Biochemist: The target is an EfeO-type cupredoxin-like domain-containing protein from Alphaproteobacteria: MLYFMICALAAALPAYAGGFVEVDLIIKDHKFHPETLKLPAGKKIRITVHNQDSTIEEFESIDLKREKIVLGNSKARVILAPLKPGTYKFFGEFHEETAQGKIVVEQETGKDV

The starting binder is a nanobody, numbered sequentially along its chain: QVQLQESGGGLVQPGGSLRLSCAASGFTFSSLLDSWVRQAPGEGREWVSSIFSDGGRTFYAKSVKGRFTIARDNVKNTLYLLMDSLKSDDTAVYYCAKQYDKDDWSGVSWGQGTQVTVSS

Where does it sit?

Structural biologist: All structures and binding effects here are predicted, not measured. The nanobody covers a target strand running from charged R66, E67 and K68 to hydrophobic I69, along with the target's loop residues I56, L71, E93 and F94. CDR3 meets the charged stretch, CDR1 and CDR2 gather around L71, and the framework reaches I56, E93 and F94.

Biochemist: The first step is D101F/S106A/G107V/V108W, in CDR3. What happens?

Structural biologist: Binder D101 forms a salt bridge with target K68, S106 rests against that lysine, and V108 and, marginally, G107 touch target E67. The set is predicted to weaken binding. No reliable pose emerges, so lost charge pairing and added bulk are only possible causes.

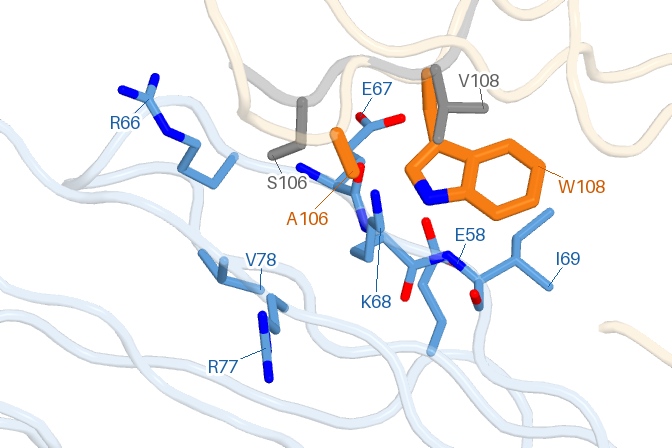
V108W/S106A laid onto the earlier pose near target E67 and K68, with old side chains gray, new ones orange and target residues blue. Only one of the repeated predictions is pictured each time, with dashes for its possible hydrogen bonds; the text counts only contacts that most of the models share.

Biochemist: What about S35I/S50M?

Structural biologist: S35 in CDR1 grazes target I69, and S50 in CDR2 grazes target I56 and L71. The pair comes out behind the start in the prediction. Its placement is uncertain, but there may be too little room for larger side chains, even hydrophobic ones.

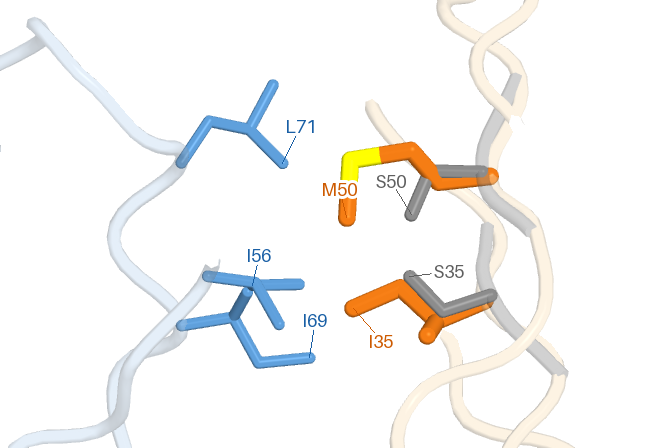
S35I/S50M laid onto the earlier pose near target I56, I69 and L71.

Biochemist: And L33K/G107N?

Structural biologist: L33 in CDR1 lies against target I69 and L71, while G107 brushes target E67. These substitutions are expected to hurt. The new contacts are unclear, though putting a charge against two hydrophobic side chains is a plausible cost.

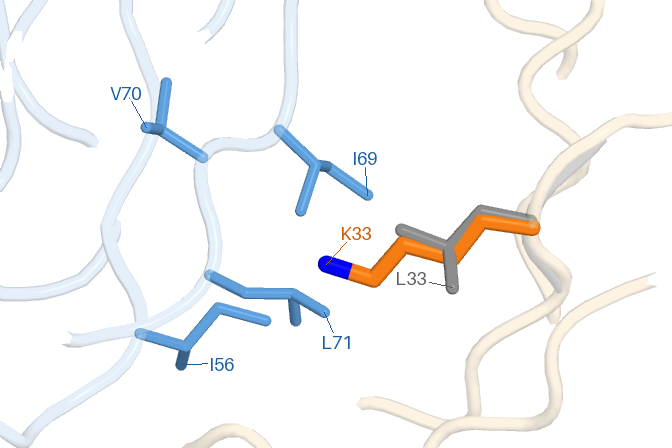
L33K laid onto the earlier pose near target I69 and L71.

Biochemist: How does S50M/V108P fare?

Structural biologist: S50 borders target I56 and L71, and V108 leans on target E67. This step is predicted to destabilize the complex. There is no dependable pose to show whether methionine crowds the site or proline constrains CDR3.

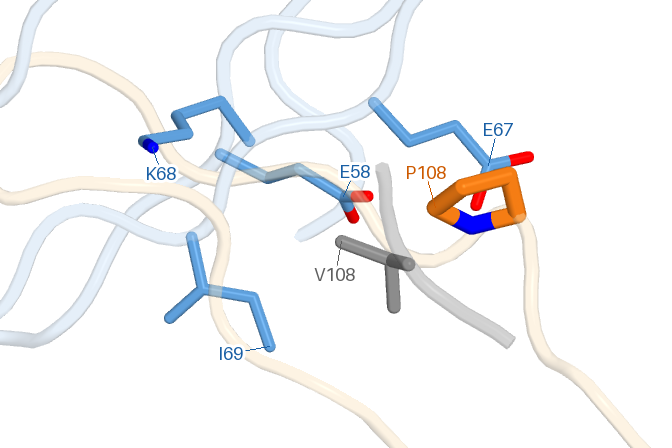
V108P laid onto the earlier pose near target E67 and I69.

Biochemist: What does D104E/V108K do?

Structural biologist: D104 in CDR3 has no lasting target contact, whereas V108 touches target E67. The variant is predicted to bind more weakly, leaving the start as the current lead. Lysine might seem a natural partner for E67, but no trustworthy pose supports that pairing.

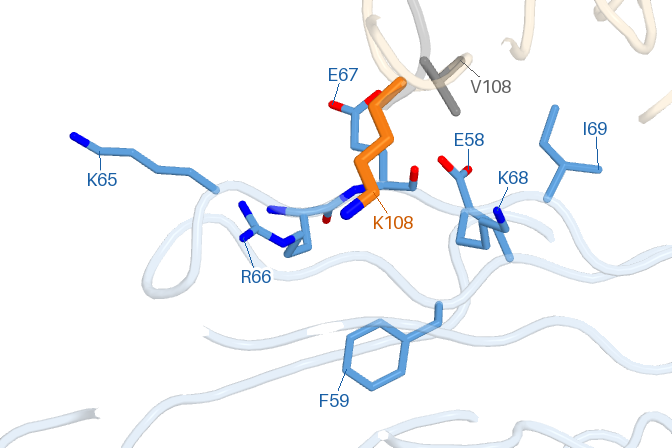
V108K laid onto the earlier pose near target E67, K68 and I69.

Biochemist: And S30D/K102G?

Structural biologist: Neither S30 in CDR1 nor K102 in CDR3 steadily touches the target. The pair comes out ahead in the prediction and becomes the current lead. The new residues make no steady contact either. Elsewhere, binder S106 gains a hydrogen bond to the backbone of target E67, and binder W110 loses its bond to E67. The contacts don't clearly explain the gain; glycine may let CDR3 settle differently.

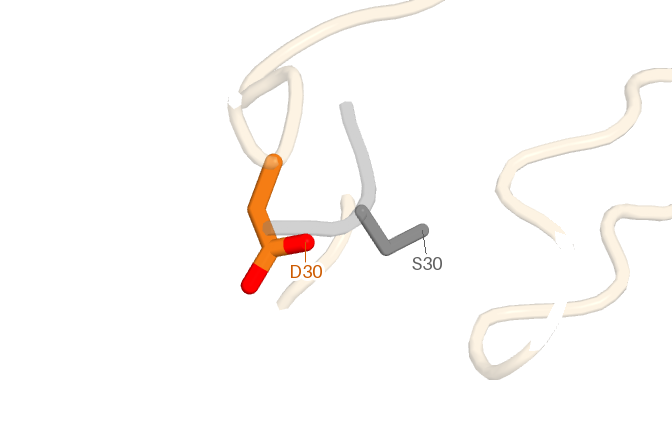
S30D, with no target residue close enough to be drawn.

Biochemist: What follows from L32V/W105Y/S106D/V108L?

Structural biologist: L32 in CDR1 has no steady contact, and W105 in CDR3 skims target K65 and R66. In the current lead, S106 hydrogen-bonds to the backbone of target K65 and E67 and touches K68, while V108 meets target E67 and I69. The combination is predicted to strengthen binding greatly, and all four substitutions carry forward.

The pose shifts. D106 forms salt bridges with target R66 and K68, rests against target I79 and hydrogen-bonds to its backbone. L108 keeps valine's packing partners and adds a backbone-to-backbone hydrogen bond with E67. Framework R45 gains a salt bridge with E67 too, and binder W47 and Q99 pick up packing against target F94 and I69, respectively, although binder D104 loses a backbone hydrogen bond to R66. V32 and Y105 have no lasting contacts. An acid between two basic residues is an appealing explanation, but this step isolates no substitution.

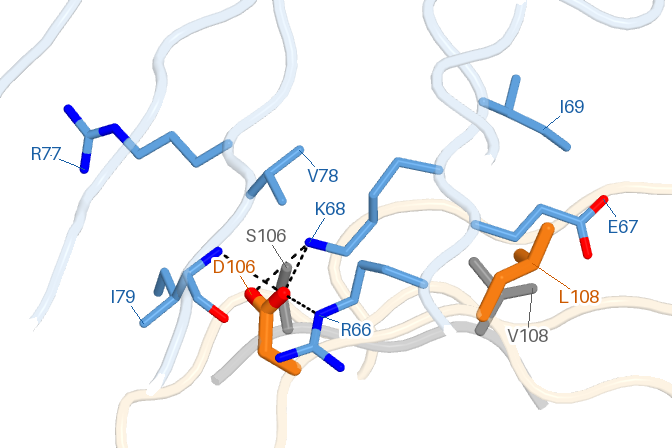
S106D/V108L near target R66, E67, K68 and I79, with the old binder laid onto the new pose.

Biochemist: What about S50V/Q99W/D103W/L108K?

Structural biologist: S50 now contacts target L71. In CDR3, Q99 lies against target K68 and I69 and hydrogen-bonds to the I69 backbone, D103 pairs with target R46, and L108 covers target E67 and I69. The variant falls far behind the current lead in the prediction. It cannot be placed reliably, but the tryptophans would probably sacrifice both a hydrogen bond and a salt bridge.

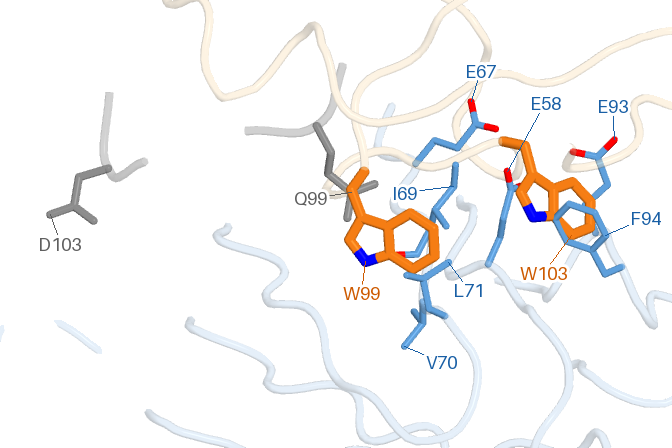
Q99W/D103W laid onto the earlier pose, with target E67, I69, L71 and F94.

Biochemist: And G102N/G107E?

Structural biologist: G102 just reaches target I79, and G107 lightly touches target R66, E67 and K68. The pair is expected to hurt badly. N102 makes no steady contact, while E107 packs and forms a salt bridge with K68. However, binder D101 switches from K68 to target R77, and binder D106 loses its R66 bridge and I79 packing. The new charge pair apparently disrupts a better arrangement.

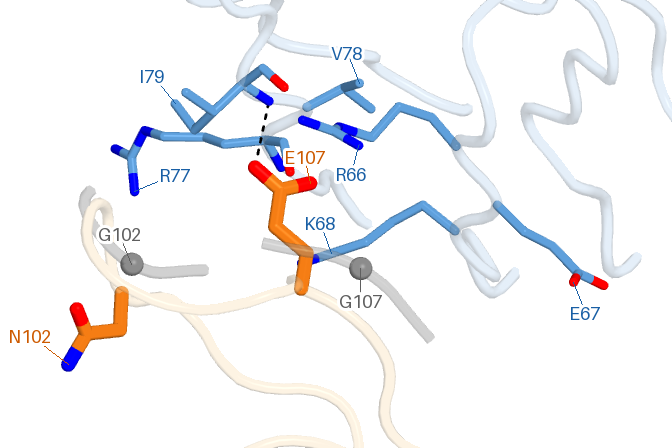
G102N/G107E with target R66, K68, R77 and I79.

Biochemist: How does L33S/F52I/D106E/L108W do?

Structural biologist: L33 contacts target I69 and L71, and F52 in CDR2 also meets L71. D106 bridges target R66 and K68, and L108 lies along target E67 and I69. This variant is predicted to bind far more weakly. With its pose unresolved, I can only suspect thinner hydrophobic cover over L71 and a poor fit for the larger CDR3 residues.

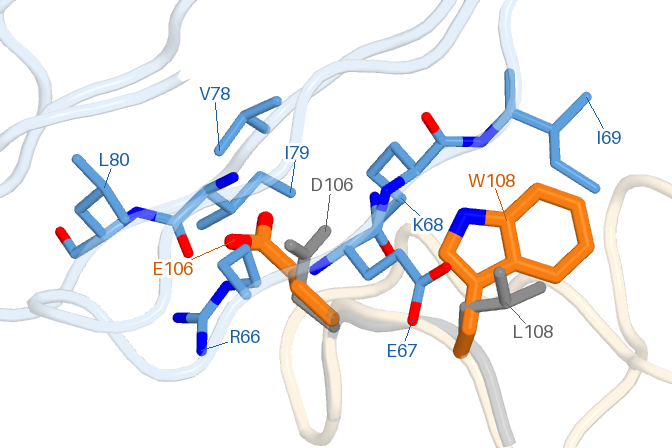
D106E/L108W laid onto the earlier pose near target R66, E67, K68 and I79.

Biochemist: What about D101P alone?

Structural biologist: D101 pairs with target K68. Replacing it is predicted to destabilize the complex severely. No convincing pose results; proline removes the charge and restricts the backbone, and either could matter.

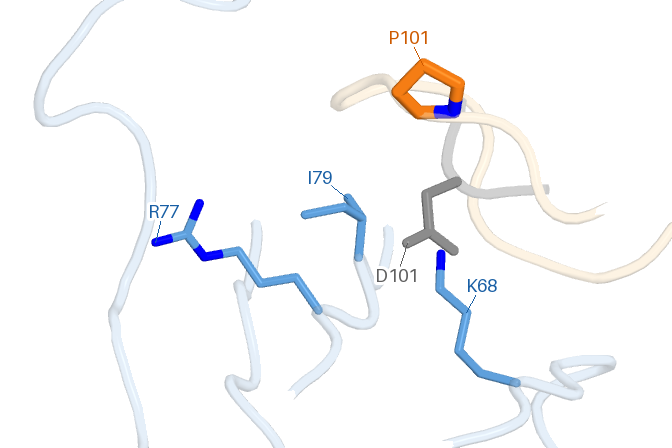
D101P with target K68, R77 and I79.

Biochemist: And D106F alone?

Structural biologist: D106 engages target R66, K68 and I79. The substitution is predicted to weaken binding sharply. The new geometry is uncertain, but phenylalanine cannot form salt bridges, which suggests that a small acid suits this spot better than hydrophobic bulk.

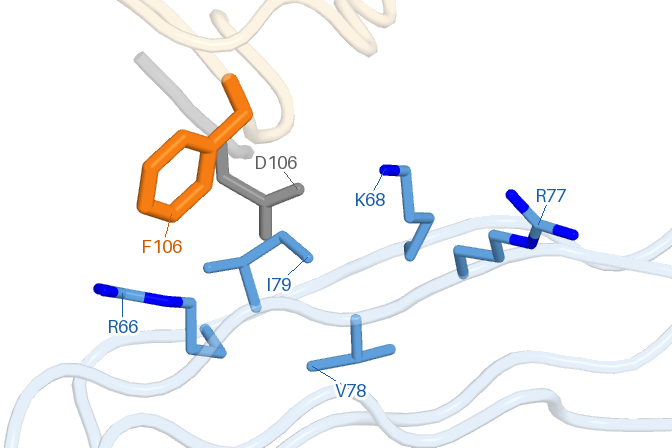
D106F with target R66, K68 and I79.

Biochemist: What happens with D30S/G102D/D106S/L108V?

Structural biologist: D30 has no steady contact, G102 grazes target I79, D106 bridges target R66 and K68, and L108 bonds to the backbone of target E67. This set, which restores three starting residues, comes out far behind in the prediction. S106 makes a backbone hydrogen bond with E67 but has no salt bridges, and V108 keeps the packing without the backbone bond. S30 and D102 lack steady contacts. Binder V37 gains packing against target F94, but binder R45 loses its E67 bridge and binder Y100 its backbone bond to K68. That supports a role for D106 and L108 without separating them from the other changes.

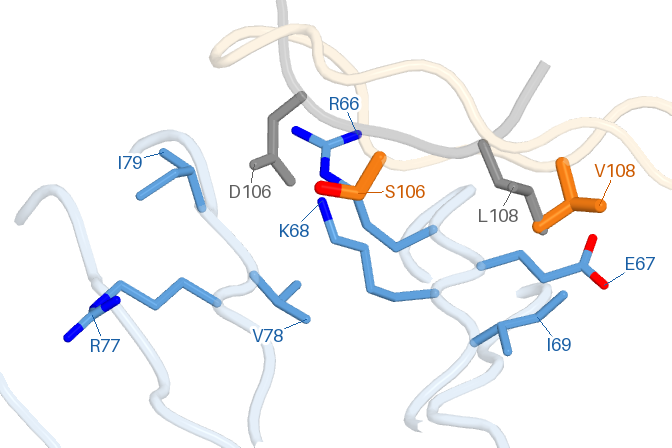
D106S/L108V with target R66, E67, K68 and I69.

Biochemist: And G107H?

Structural biologist: G107 sits lightly against target R66, E67 and K68. Histidine here is expected to hurt greatly. It only brushes E67, while neighboring D106 loses its R66 bridge and both its packing and its hydrogen bond with target I79. Glycine's size or flexibility probably lets D106 sit properly.

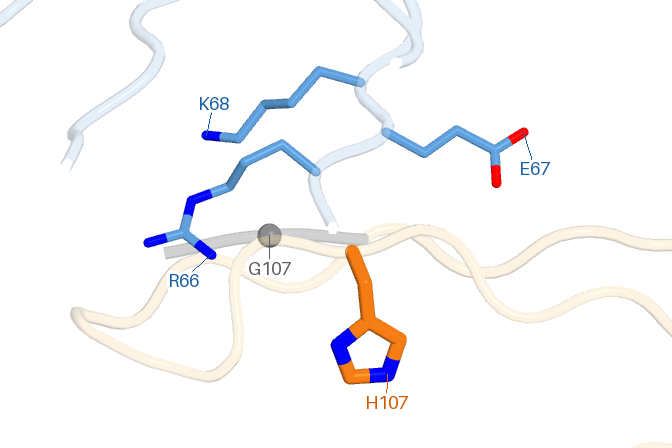
G107H with target R66, E67 and K68.

Biochemist: What does S53V do?

Structural biologist: S53 in CDR2 has no persistent target contact. The substitution is predicted to stabilize the complex and joins the current lead. V53 has none either, so contacts don't explain the gain; an effect on CDR2's shape is possible.

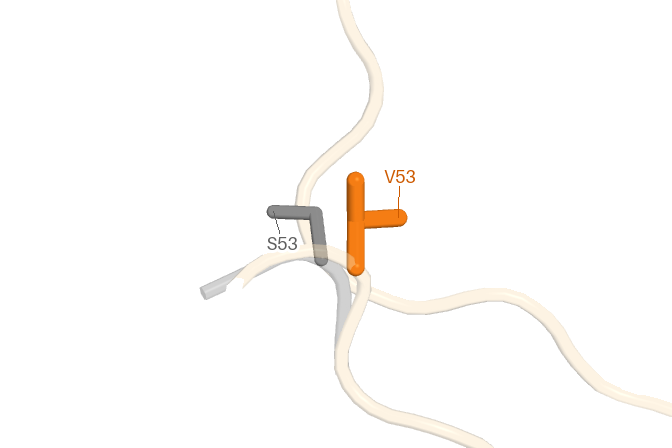
S53V, with no target residue close enough to be drawn.

Biochemist: And Q99I?

Structural biologist: Q99 rests on target K68 and I69 and hydrogen-bonds to the I69 backbone. The variant is predicted to bind much more weakly. No reliable pose is available, but isoleucine's branched, nonpolar side chain cannot make that bond, a likely cost.

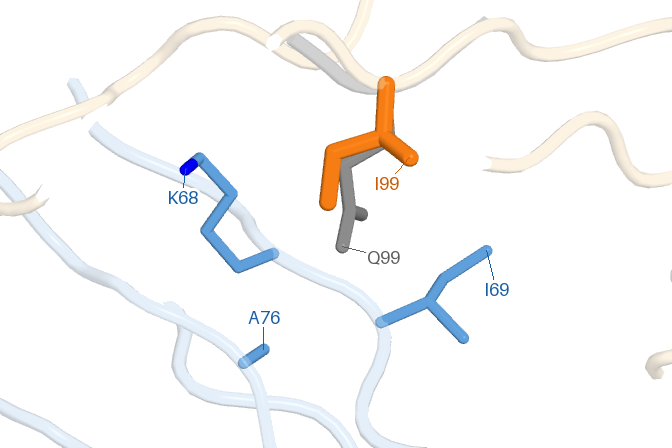
Q99I laid onto the earlier pose near target K68, I69 and A76.

Biochemist: Which design is best overall?

Structural biologist: The one carrying S30D/L32V/S53V/K102G/W105Y/S106D/V108L. It is predicted to bind far more tightly than the start, with moderate confidence in the modelled interface.

Its sequence is: QVQLQESGGGLVQPGGSLRLSCAASGFTFDSVLDSWVRQAPGEGREWVSSIFVDGGRTFYAKSVKGRFTIARDNVKNTLYLLMDSLKSDDTAVYYCAKQYDGDDYDGLSWGQGTQVTVSS

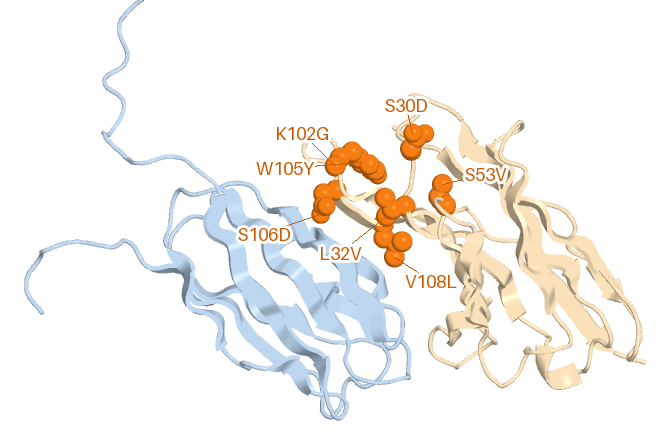
The whole final complex, with the target pale blue, the binder pale orange and side chains that differ from the start as orange spheres.

Biochemist: So what does this target want from a binder?

Structural biologist: The predictions favor well-placed CDR3 acids: D106 between target R66 and K68, D101 by K68, and D103 by target R46, though D103 is never varied alone. They also favor glutamine at binder position 99 to bond with the target backbone, glycine at 107, and leucine at 108, whose support comes only from combined substitutions.

Around that core, binder L33, W47, F52 and F59 give hydrophobic cover to the target patch of I56, I69, L71 and F94. Framework R45 pairs with target E67 and E93, and framework W110 hydrogen-bonds to E67.

The predictions argue against nonpolar replacements at binder positions 99, 101 and 106, and against enlarging 107, even when that adds a salt bridge. Less directly, they disfavor polar residues at 33, larger ones at 50, and tryptophan, proline or lysine at 108.